# Reading a designed interface on PspE, one mutant at a time

The target is the thiosulfate sulfurtransferase PspE from Eubacteriales, a member of the enzyme family that moves sulfur atoms between small molecules. The chain modelled may be one domain of the full protein.

Target sequence: MEFETISPREIDAYLFREGYVVIDLREPREFRKLHLKGAVCIPYEQLEEGVRFLRNQILILYCERGGTSLMAARELSEKGYRVKTMIGGIQAYQGRNSESYIGGGT

The binder is a minibinder of 74 residues, with two short strands followed by two helices.

Starting binder sequence: LNIQPVLLGGKLRLQYIIENENIDEKKLEKELKKLEKKLNKKWKKMKKEGKEDLEEIKKIFKEEVKKIEKKVEQ

Modelled complex:
Amino acid sequence: MEFETISPREIDAYLFREGYVVIDLREPREFRKLHLKGAVCIPYEQLEEGVRFLRNQILILYCERGGTSLMAARELSEKGYRVKTMIGGIQAYQGRNSESYIGGGT
Amino acid sequence: LNIQPVLLGGKLRLQYIIENENIDEKKLEKELKKLEKKLNKKWKKMKKEGKEDLEEIKKIFKEEVKKIEKKVEQ
Repeated sequence: MEFETISPREIDAYLFREGYVVIDLREPREFRKLHLKGAVCIPYEQLEEGVRFLRNQILILYCERGGTSLMAARELSEKGYRVKTMIGGIQAYQGRNSESYIGGGT
Repeated sequence: LNIQPVLLGGKLRLQYIIENENIDEKKLEKELKKLEKKLNKKWKKMKKEGKEDLEEIKKIFKEEVKKIEKKVEQ
């Protein structure tokens, strides 16, 4: 099964797009510190179970540096999911659509 | 408004993102909590009976989210 890689510049097009779900594979603590707006948090070790209700969506994966999400994209693609992975992870993201749940509170 | 059902620790969690400033977030959270409880009650029963029907859960989710979106969009 094939999956697509995307650049950090491309992910903004998917963050708020119907039919797509952007997934942060890191732990909740890292997610709360900084994550892409619109992303859902599903830690890698819970990924297979966590996406069971998202089968009809195109899944856009990212992690800290891109290694884990590349591996995850391959694994889910082999299970028939439509998947893309962001090269370089959130560390390579330089756009305007990141946010933190810690720094501002409500 | 984007609402997604995710399984975490064996439970359905409804994660959401508000893009539209016309959303009453307090009301949204209240409605999603109610829906989350309803879906999890049904999901737990399905698992106990060994009859996991993901399509039924997805159908209920889609129908109820549509109603919620109209309630909170003012």

The target site has three neighboring parts. The first is a greasy strand surface formed by Val21, Val40 and Ile42. The second is a ridge holding Arg52, Phe53 and Leu54, with Glu49 and Gly50 beside it. The third is a loop with Phe16 and Arg17.

In the starting design, binder strand 1 ran across the first two parts. Binder Gln4 and Val6 touched Val40, Leu7 lay against the ridge, and Leu8 met Ile42. Binder Leu12, Trp43, Leu54, Ile57 and Lys58 gathered around target Phe53, while binder Glu52 formed a salt bridge with target Arg52. Binder Glu19 sat against target Phe16.

Every complex and every verdict on binding below was computed from predicted structures; nothing was measured in a laboratory.

## 1. p.Leu7Gln and p.Glu19Met

This mutant changed strand 1 at p.Leu7Gln and the loop after strand 2 at p.Glu19Met. Bottom line on the pair: much poorer predicted binding, so the starting design remained the current lead. Leu7 had rested on target Glu49, Gly50, Arg52 and Phe53, with a backbone hydrogen bond to Gly50, and Glu19 had touched target Phe16. The mutant's model was too uncertain to show what replaced those contacts. A polar glutamine probably suits the side chain of Phe53 less well than leucine does, but the two replacements were not separated.

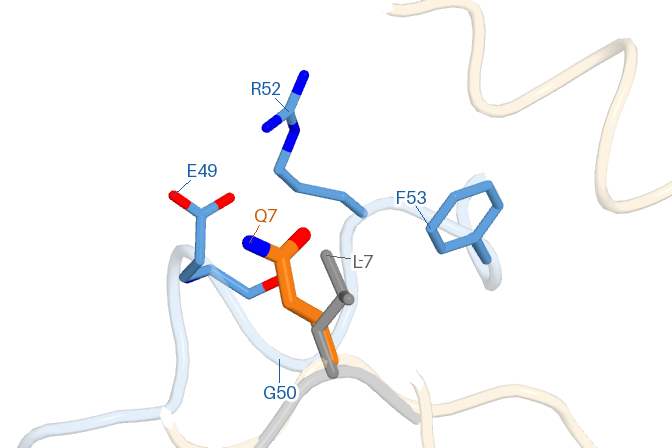
Binder p.Leu7Gln, laid onto the earlier design's pose, with the old side chain in gray, the new one in orange and target Glu49, Gly50, Arg52 and Phe53 in blue. These views use one predicted model apiece and draw its polar contacts as dashes; the text follows the consensus of the predictions, so the two can differ.

## 2. p.Gln4Ile, p.Leu7Ile and p.Leu54Glu

Two replacements fell in strand 1, p.Gln4Ile and p.Leu7Ile, and one at the start of helix 2, p.Leu54Glu. Our model estimated that the trio boosted binding by a large margin, and this mutant became the current lead. Gln4 had touched only Val40; Ile4 reached Val21, Val40 and Leu54 on the target. Ile7 kept its backbone bond to Gly50 and most of Leu7's contacts. Glu54 still lay against target Arg52 and Phe53, and added a salt bridge with Arg52. The likely gains are a greasy side chain on a greasy patch and a negative charge beside a positive one, though their shares are unknown.

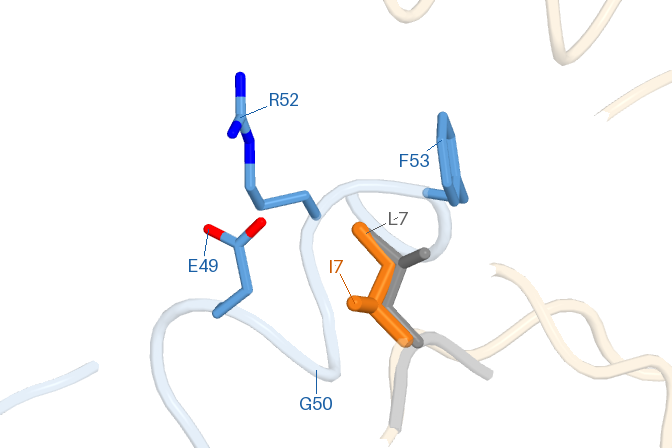
Binder p.Leu7Ile beside target Glu49, Gly50, Arg52 and Phe53.

## 3. p.Pro5Ala and p.Glu52Gln

The next mutant carried p.Pro5Ala in strand 1 and p.Glu52Gln in the loop before helix 2. Here's my read on the pair: probably a loss in affinity, by prediction, so the current lead stood. Pro5 had covered target Phe53 and Leu54, and the smaller Ala5 made only marginal contact with them. Glu52 had been salt-bridged to target Arg52, whereas Gln52 held no lasting contact. Glutamine has no charge to offer an arginine, which may explain part of the loss.

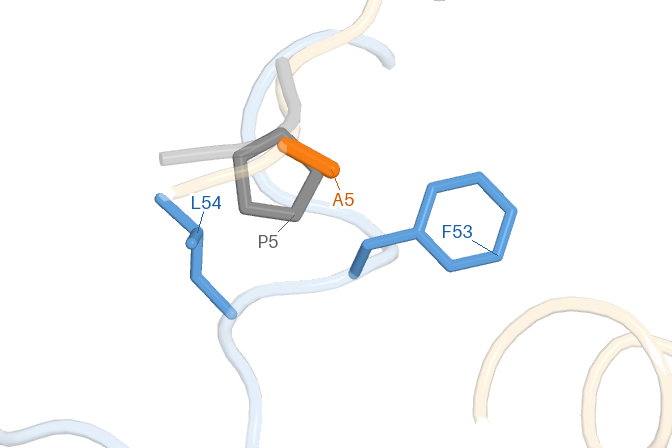
Binder p.Pro5Ala beside target Phe53 and Leu54.

## 4. p.Tyr16Glu and p.Ile57Leu

Here the replacements were p.Tyr16Glu in strand 2 and p.Ile57Leu in helix 2. Bottom line on the pair: much poorer predicted binding, and the current lead was unchanged. Tyr16 had made no lasting contact with the target, while Ile57 had sat against Phe53. With no trustworthy pose for the mutant, its new contacts are unknown. Leucine is as greasy as isoleucine, so the contacts offer no clear reason for so large a drop.

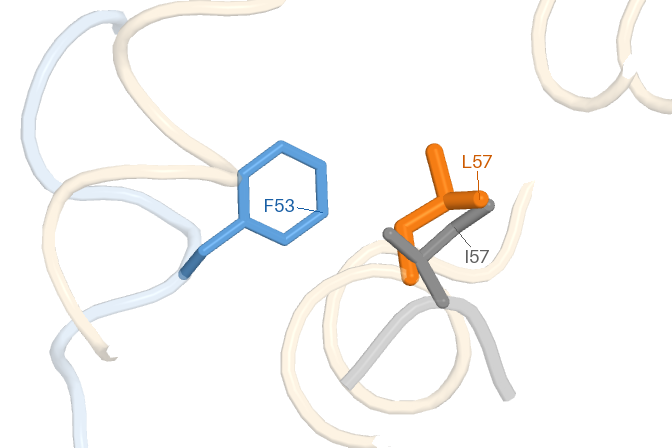
Binder p.Ile57Leu, laid onto the earlier design's pose, beside target Phe53.

## 5. p.Leu12Gln, p.Glu54Ser and p.Lys58Arg

This mutant combined p.Leu12Gln in strand 2 with p.Glu54Ser and p.Lys58Arg in helix 2. Our model estimated that the three together diminished binding severely, so the current lead held. Leu12 had lain on Phe53; Gln12 instead hydrogen-bonded to target Glu99, in a binder that had settled into a different pose. Ser54 kept contact with Arg52 and Phe53 and bonded to the backbone of Arg52, but the salt bridge was gone. Arg58 scarcely met Phe53, which Lys58 had covered. Swapping greasy Leu12 for a polar residue probably weakened the hold on Phe53, though the blame cannot be divided.

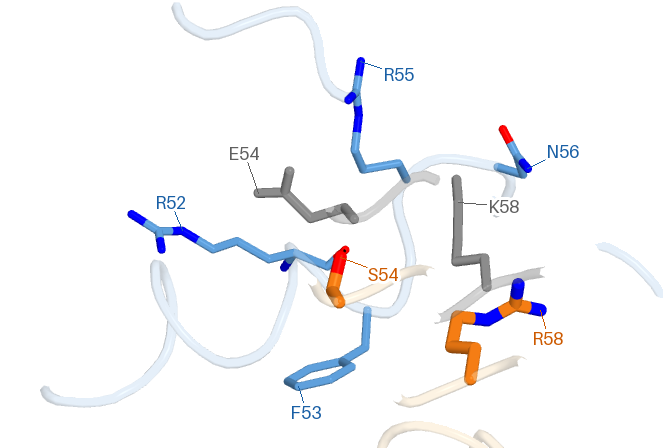
Binder p.Glu54Ser and p.Lys58Arg beside target Arg52, Phe53, Arg55 and Asn56.

## 6. p.Ile4Leu and p.Glu52Ala

Strand 1 received p.Ile4Leu, and the loop before helix 2 received p.Glu52Ala. Here's my read on the pair: probably a loss in affinity, by prediction, leaving the current lead in place. Ile4 had touched target Val21, Val40 and Leu54, but Leu4 kept only Val21. Neighboring Pro5 also lost Leu54. Ala52 made no lasting contact, so the salt bridge with target Arg52 disappeared. The missing charge is a plausible cause, as are the lost strand contacts.

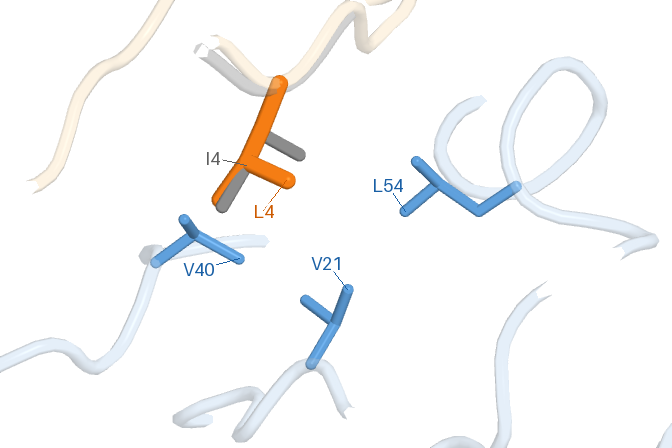
Binder p.Ile4Leu beside target Val21, Val40 and Leu54.

## 7. p.Ile7Trp and p.Glu19Asp

The replacements in this mutant were p.Ile7Trp in strand 1 and p.Glu19Asp in the loop after strand 2. Bottom line on the pair: much poorer predicted binding, with no change to the current lead. At position 7 itself, the contacts looked richer: Trp7 kept Ile7's neighbors and its backbone bond to Gly50, touched Gly50 more fully and hydrogen-bonded to Glu49. Asp19 still met Phe16. The losses lay elsewhere, as binder Trp43 came away from Arg52 and Phe53 and binder Glu52 lost its salt bridge with Arg52. The bulk of tryptophan may have crowded out those neighbors.

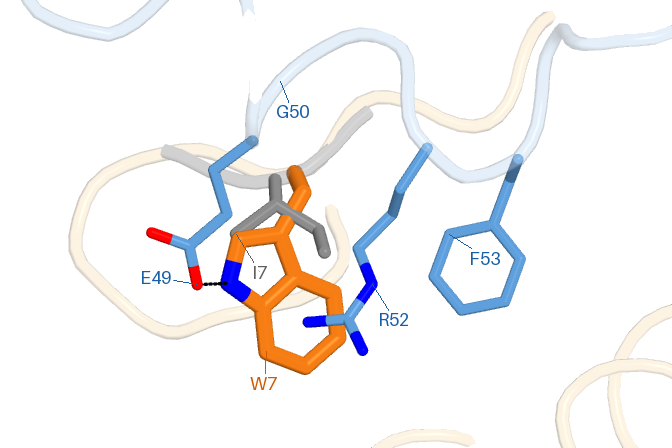
Binder p.Ile7Trp beside target Glu49, Gly50, Arg52 and Phe53.

## 8. p.Asn2Lys and p.Val6Met

Both replacements, p.Asn2Lys and p.Val6Met, fell in strand 1. Our model estimated that the pair boosted binding, and this mutant became the current lead. Asn2 had made only passing contact with target Tyr20, whereas the Lys2 side chain hydrogen-bonded to the backbone of Arg17 and Tyr20. Val6 had been touching Ile42, and Met6 covered both Val40 and Ile42. Longer side chains probably helped at both positions, but neither was tested alone.

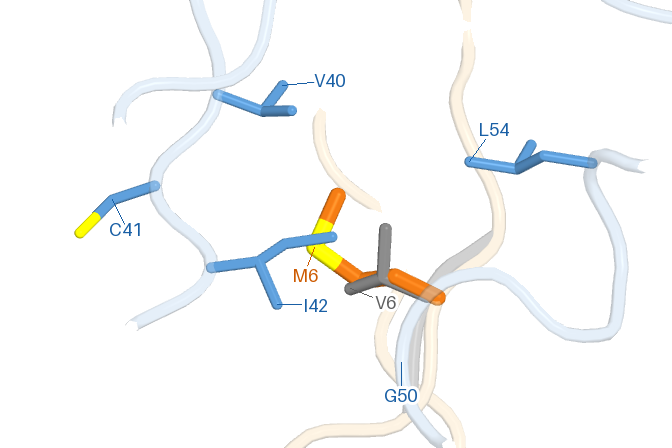
Binder p.Val6Met beside target Val40, Cys41, Ile42, Gly50 and Leu54.

## 9. p.Lys48Glu and p.Lys58Ile

This mutant changed helix 1 at p.Lys48Glu and helix 2 at p.Lys58Ile. Here's my read on the pair: probably a gain in affinity, by prediction, and it became the current lead. Position 48 had no lasting target contact before or after. Position 58 lay against target Phe53 in both designs, first as lysine and then as isoleucine. A greasy side chain probably suits Phe53 better than a charged one, though a contribution from Glu48 cannot be excluded.

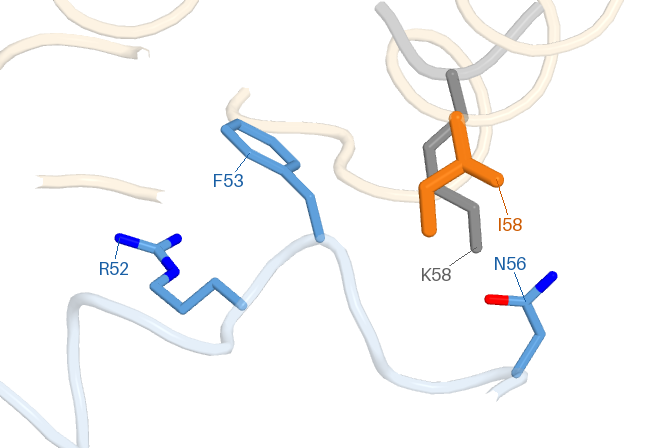
Binder p.Lys58Ile beside target Arg52, Phe53 and Asn56.

## 10. p.Leu8Asn and p.Leu12Ile

Next came p.Leu8Asn in strand 1 and p.Leu12Ile in strand 2. Bottom line on the pair: poorer predicted binding, so the current lead was kept. Leu8 had covered target Ile42; Asn8 left it and only grazed Gln46. The backbone hydrogen bond from binder Gly9 to Gln46 was also lost. Ile12 still sat on Phe53, as Leu12 had. Polar asparagine is probably a poor partner for Ile42, which makes position 8 the likelier source of trouble, without proving it.

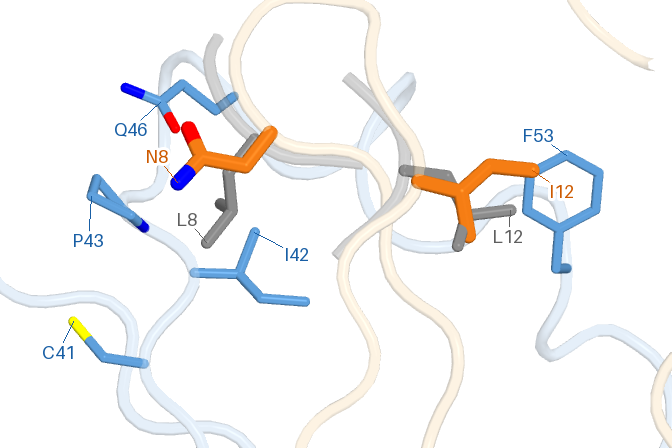
Binder p.Leu8Asn and p.Leu12Ile beside target Cys41, Ile42, Pro43, Gln46 and Phe53.

## 11. p.Ile7Thr, p.Glu19Trp and p.Ile57Phe

Three replacements were made together: p.Ile7Thr in strand 1, p.Glu19Trp in the loop after strand 2 and p.Ile57Phe in helix 2. Our model estimated that the set diminished binding, and the current lead stayed put. Thr7 kept Glu49 and the backbone bond to Gly50 but gave up Arg52 and Phe53. Trp19 still met Phe16, and Phe57 still met Phe53. Lys2 gained contact with Phe16 and Arg17, and Leu8 with Gln46, yet binder Glu52 lost its salt bridge with Arg52. Threonine's smaller, more polar side chain may have cost grip on the ridge.

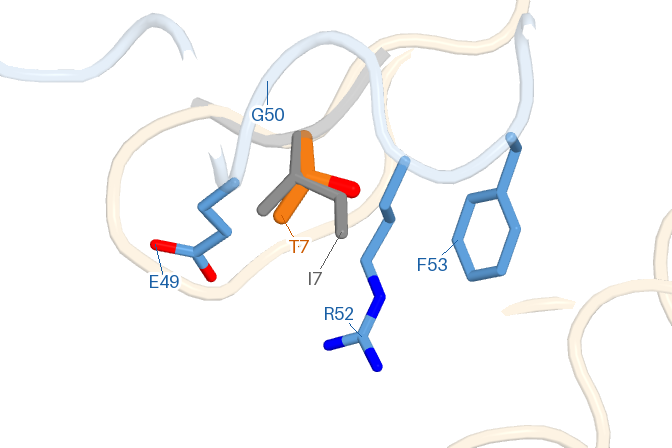
Binder p.Ile7Thr beside target Glu49, Gly50, Arg52 and Phe53.

## 12. p.Leu12Gly and p.Ile57Leu

In this mutant, p.Leu12Gly altered strand 2 and p.Ile57Leu altered helix 2. Here's my read on the pair: probably a severe loss in affinity, by prediction, so the current lead remained. Both original residues had rested on target Phe53. The model settled on no dependable arrangement, leaving the new contacts unreadable. Glycine has no side chain with which to cover Phe53, a likely part of the problem, but p.Ile57Leu was present too.

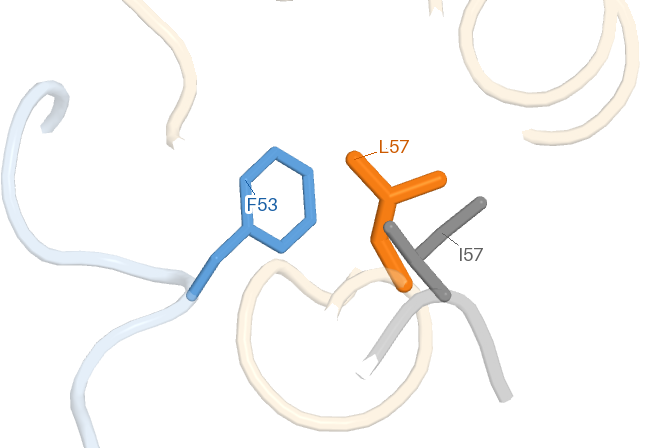
Binder p.Ile57Leu, laid onto the earlier design's pose, beside target Phe53.

## 13. p.Ile4Tyr and p.Glu19Leu

The replacements were p.Ile4Tyr in strand 1 and p.Glu19Leu in the loop after strand 2. Bottom line on the pair: predicted binding essentially unaffected, and the current lead was retained. Tyr4 held Val21 and Leu54, added Val40 and hydrogen-bonded to the backbone of target Tyr20. Leu19 still covered Phe16. Lys2 exchanged its bond to the Tyr20 backbone for a salt bridge with target Glu18, and binder Ile17 lost Phe16. These gains and losses may simply have offset one another.

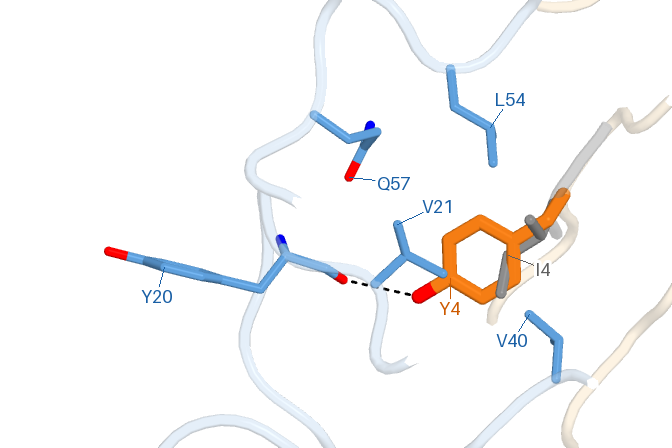
Binder p.Ile4Tyr beside target Tyr20, Val21, Val40, Leu54 and Gln57.

## 14. p.Met6Phe and p.Glu19Pro

Strand 1 now carried p.Met6Phe, and the loop after strand 2 carried p.Glu19Pro. Our model estimated that the pair did not change binding appreciably, so the current lead was not replaced. Phe6 covered Val40 and Ile42 just as Met6 had, and both side chains are greasy, which probably explains the tolerance. Pro19 lost Phe16. Elsewhere, Ile7 gained Gly50 and the Gln15 side chain bonded to the backbone of target Ala39, while Leu8 lost Ile42.

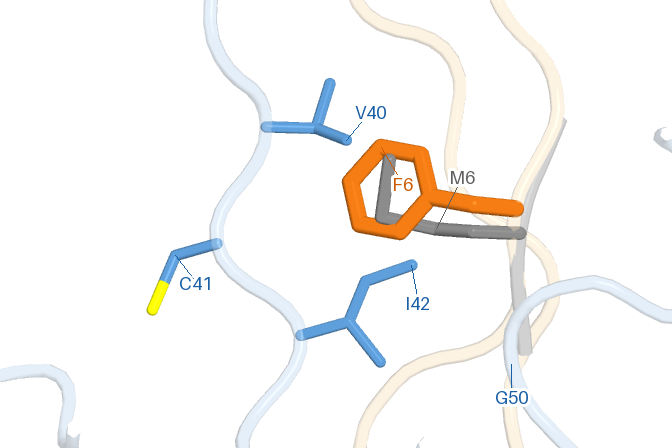
Binder p.Met6Phe beside target Val40, Cys41, Ile42 and Gly50.

## 15. p.Ile4Met, p.Ile7Lys and p.Leu12Asp

This mutant placed p.Ile4Met and p.Ile7Lys in strand 1 and p.Leu12Asp in strand 2. Here's my read on the trio: probably a severe loss in affinity, by prediction, and the current lead was untouched. Ile4 had met Val21 and Leu54, Ile7 the ridge, and Leu12 Phe53. No reliable pose emerged to show what followed. Two charged side chains replacing greasy ones near Phe53 are the likeliest cause; Met4 cannot be judged on its own.

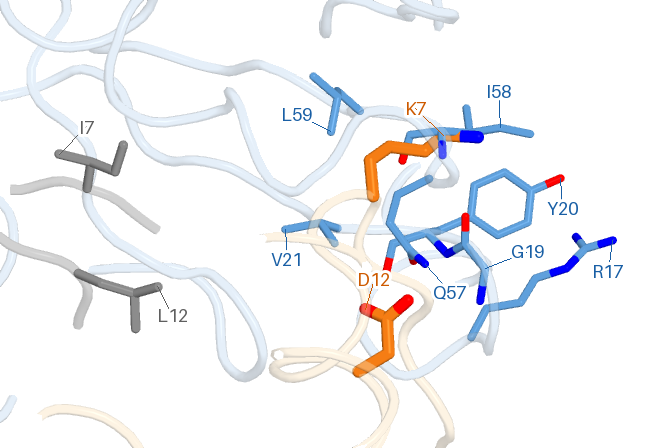
Binder p.Ile7Lys and p.Leu12Asp, laid onto the earlier design's pose, beside target Arg17, Gly19, Tyr20, Val21, Gln57, Ile58 and Leu59.

## 16. p.Ile7Glu, p.Glu54Met and p.Ile57Phe

The set here was p.Ile7Glu in strand 1 with p.Glu54Met and p.Ile57Phe in helix 2. Bottom line on the set: much poorer predicted binding, so the current lead persisted. Glu7 gained a salt bridge with target Arg52 and kept its backbone bond to Gly50, but its negative charge lay close to that of target Glu49. Met54 still touched Arg52 and Phe53 without the former salt bridge, and Phe57 stayed on Phe53. Leu8 traded Ile42 for Gln46, the backbone bond to Gln46 from Gly9 gave way to one from Gly10 to Glu49, and Trp43 lost Arg52. Repulsion between the two glutamates probably contributed.

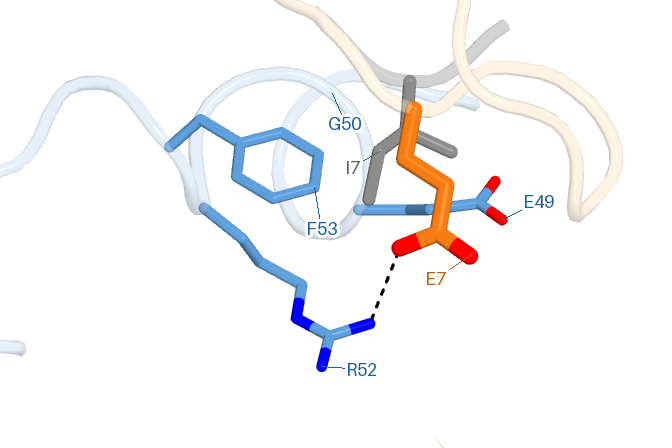
Binder p.Ile7Glu beside target Glu49, Gly50, Arg52 and Phe53.

## 17. p.Met6Ser and p.Trp43Tyr

One replacement, p.Met6Ser, sat in strand 1 and the other, p.Trp43Tyr, in helix 1. Our model estimated that the pair diminished binding greatly, and the current lead was left standing. Ser6 kept Ile42 but lost Val40. Tyr43 kept Phe53 and hydrogen-bonded to Glu49, but no longer covered Arg52, and Ile7 lost Arg52 as well. New contacts from Gln15 to the Cys41 backbone and from Ile17 to Val40 did not make up the difference. Serine is probably too small and polar for this greasy strand patch, though Tyr43 may share the blame.

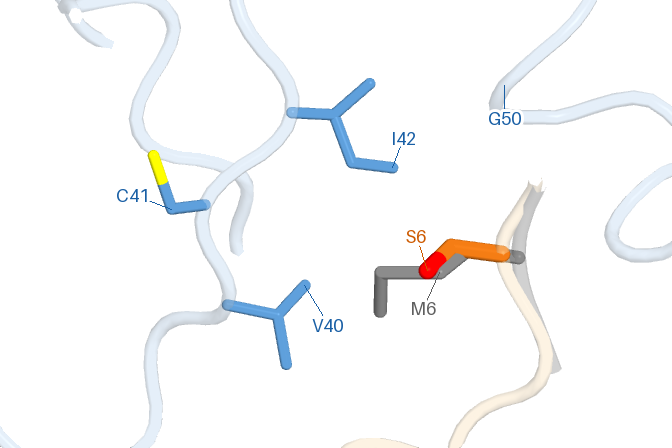
Binder p.Met6Ser beside target Val40, Cys41, Ile42 and Gly50.

## 18. p.Leu8Met, p.Glu52Tyr and p.Glu54Phe

This mutant joined p.Leu8Met in strand 1 to p.Glu52Tyr in the loop before helix 2 and p.Glu54Phe in helix 2. Here's my read on the trio: probably a severe loss in affinity, by prediction, so the current lead endured. Leu8 had covered Ile42, and both glutamates had been salt-bridged to target Arg52. The predicted complex was too doubtful to reveal the new contacts. Removing two negative charges from beside an arginine is the likeliest harm, with the role of Met8 unresolved.

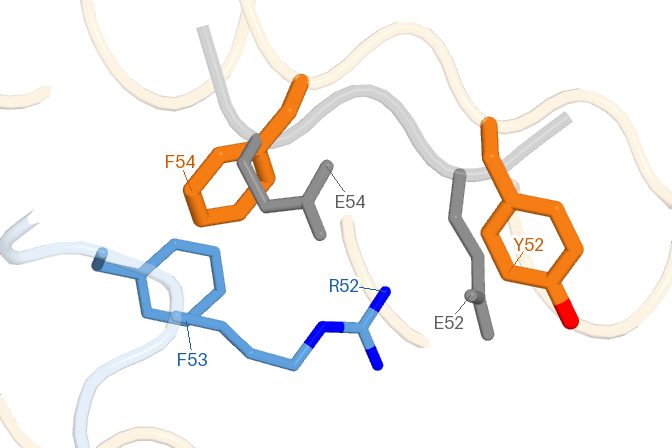
Binder p.Glu54Phe and p.Glu52Tyr, laid onto the earlier design's pose, beside target Arg52 and Phe53.

## 19. p.Glu52Leu and p.Glu55Ala

The replacements were p.Glu52Leu in the loop before helix 2 and p.Glu55Ala within that helix. Bottom line on the pair: poorer predicted binding, and the current lead was carried forward unchanged. Leu52 only brushed target Arg52, where Glu52 had formed a salt bridge. Glu55 had barely met target Arg55, and Ala55 lost even that. An uncharged leucine cannot pair with arginine, which probably accounts for much of the decline.

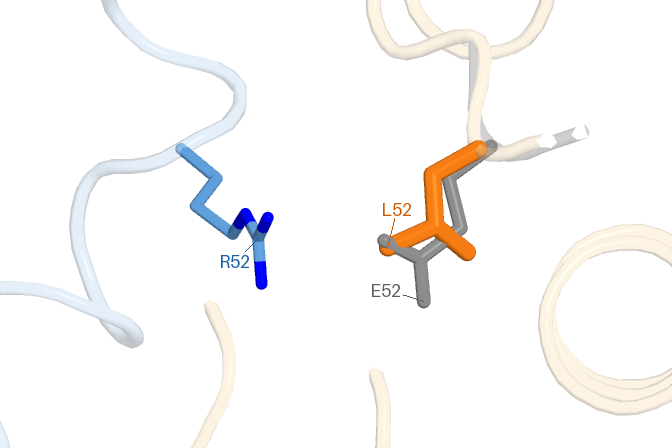
Binder p.Glu52Leu beside target Arg52.

## The best design overall

The best design was the mutant that introduced p.Lys48Glu and p.Lys58Ile on top of the earlier gains. It was predicted to bind far better than the starting design, and its modelled interface was confident. It differs from the start at seven positions: Lys2, Ile4, Met6, Ile7, Glu48, Glu54 and Ile58.

Final binder sequence: LKIIPMILGGKLRLQYIIENENIDEKKLEKELKKLEKKLNKKWKKMKEEGKEDEEEIIKIFKEEVKKIEKKVEQ

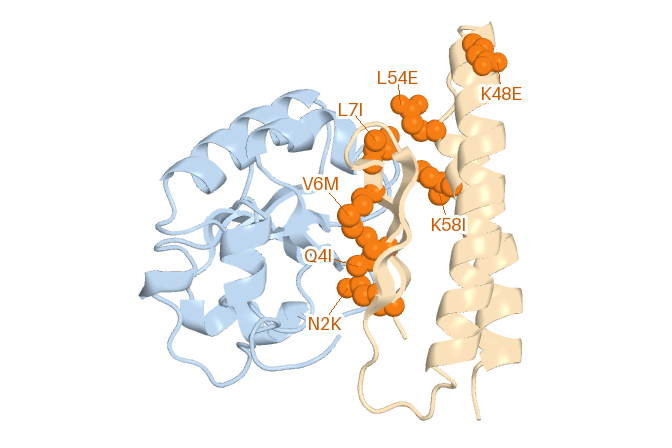
The whole final complex, with the target in pale blue, the binder in pale orange and the side chains that differ from the start as orange spheres.

## What this target wants from a binder

The predictions favor a greasy strand 1 laid along target Val21, Val40 and Ile42. At position 4, isoleucine served well and tyrosine appeared equally acceptable. At position 6, methionine and phenylalanine both suited the patch, while serine appeared in a much weaker mutant. Leucine remained the best choice seen at position 8. Lysine at position 2 is a reasonable way to reach the backbone near Arg17 and Tyr20, although its gain arrived together with Met6.

Position 7 looks demanding. Isoleucine was kept, while every mutant carrying glutamine, threonine, lysine, glutamate or tryptophan there fared worse. Each had other replacements too, but the pattern favors a greasy side chain of moderate size.

Target Phe53 wants greasy cover, supplied by Leu12, Trp43, Ile57 and Ile58. Polar, charged or absent side chains at position 12 all accompanied large predicted losses. Position 57 was never tested alone, so keeping isoleucine there is caution rather than a firm rule.

Target Arg52 wants negative charge, and Glu52 and Glu54 both provide it. Every mutant that replaced either glutamate in the lead was predicted to bind less well, always with other changes present. Position 19 seems more forgiving, since leucine and proline each appeared in mutants that matched the lead. The things to avoid, then, are polar or charged side chains on the greasy patches, excess bulk at position 7, and the loss of negative charge beside Arg52.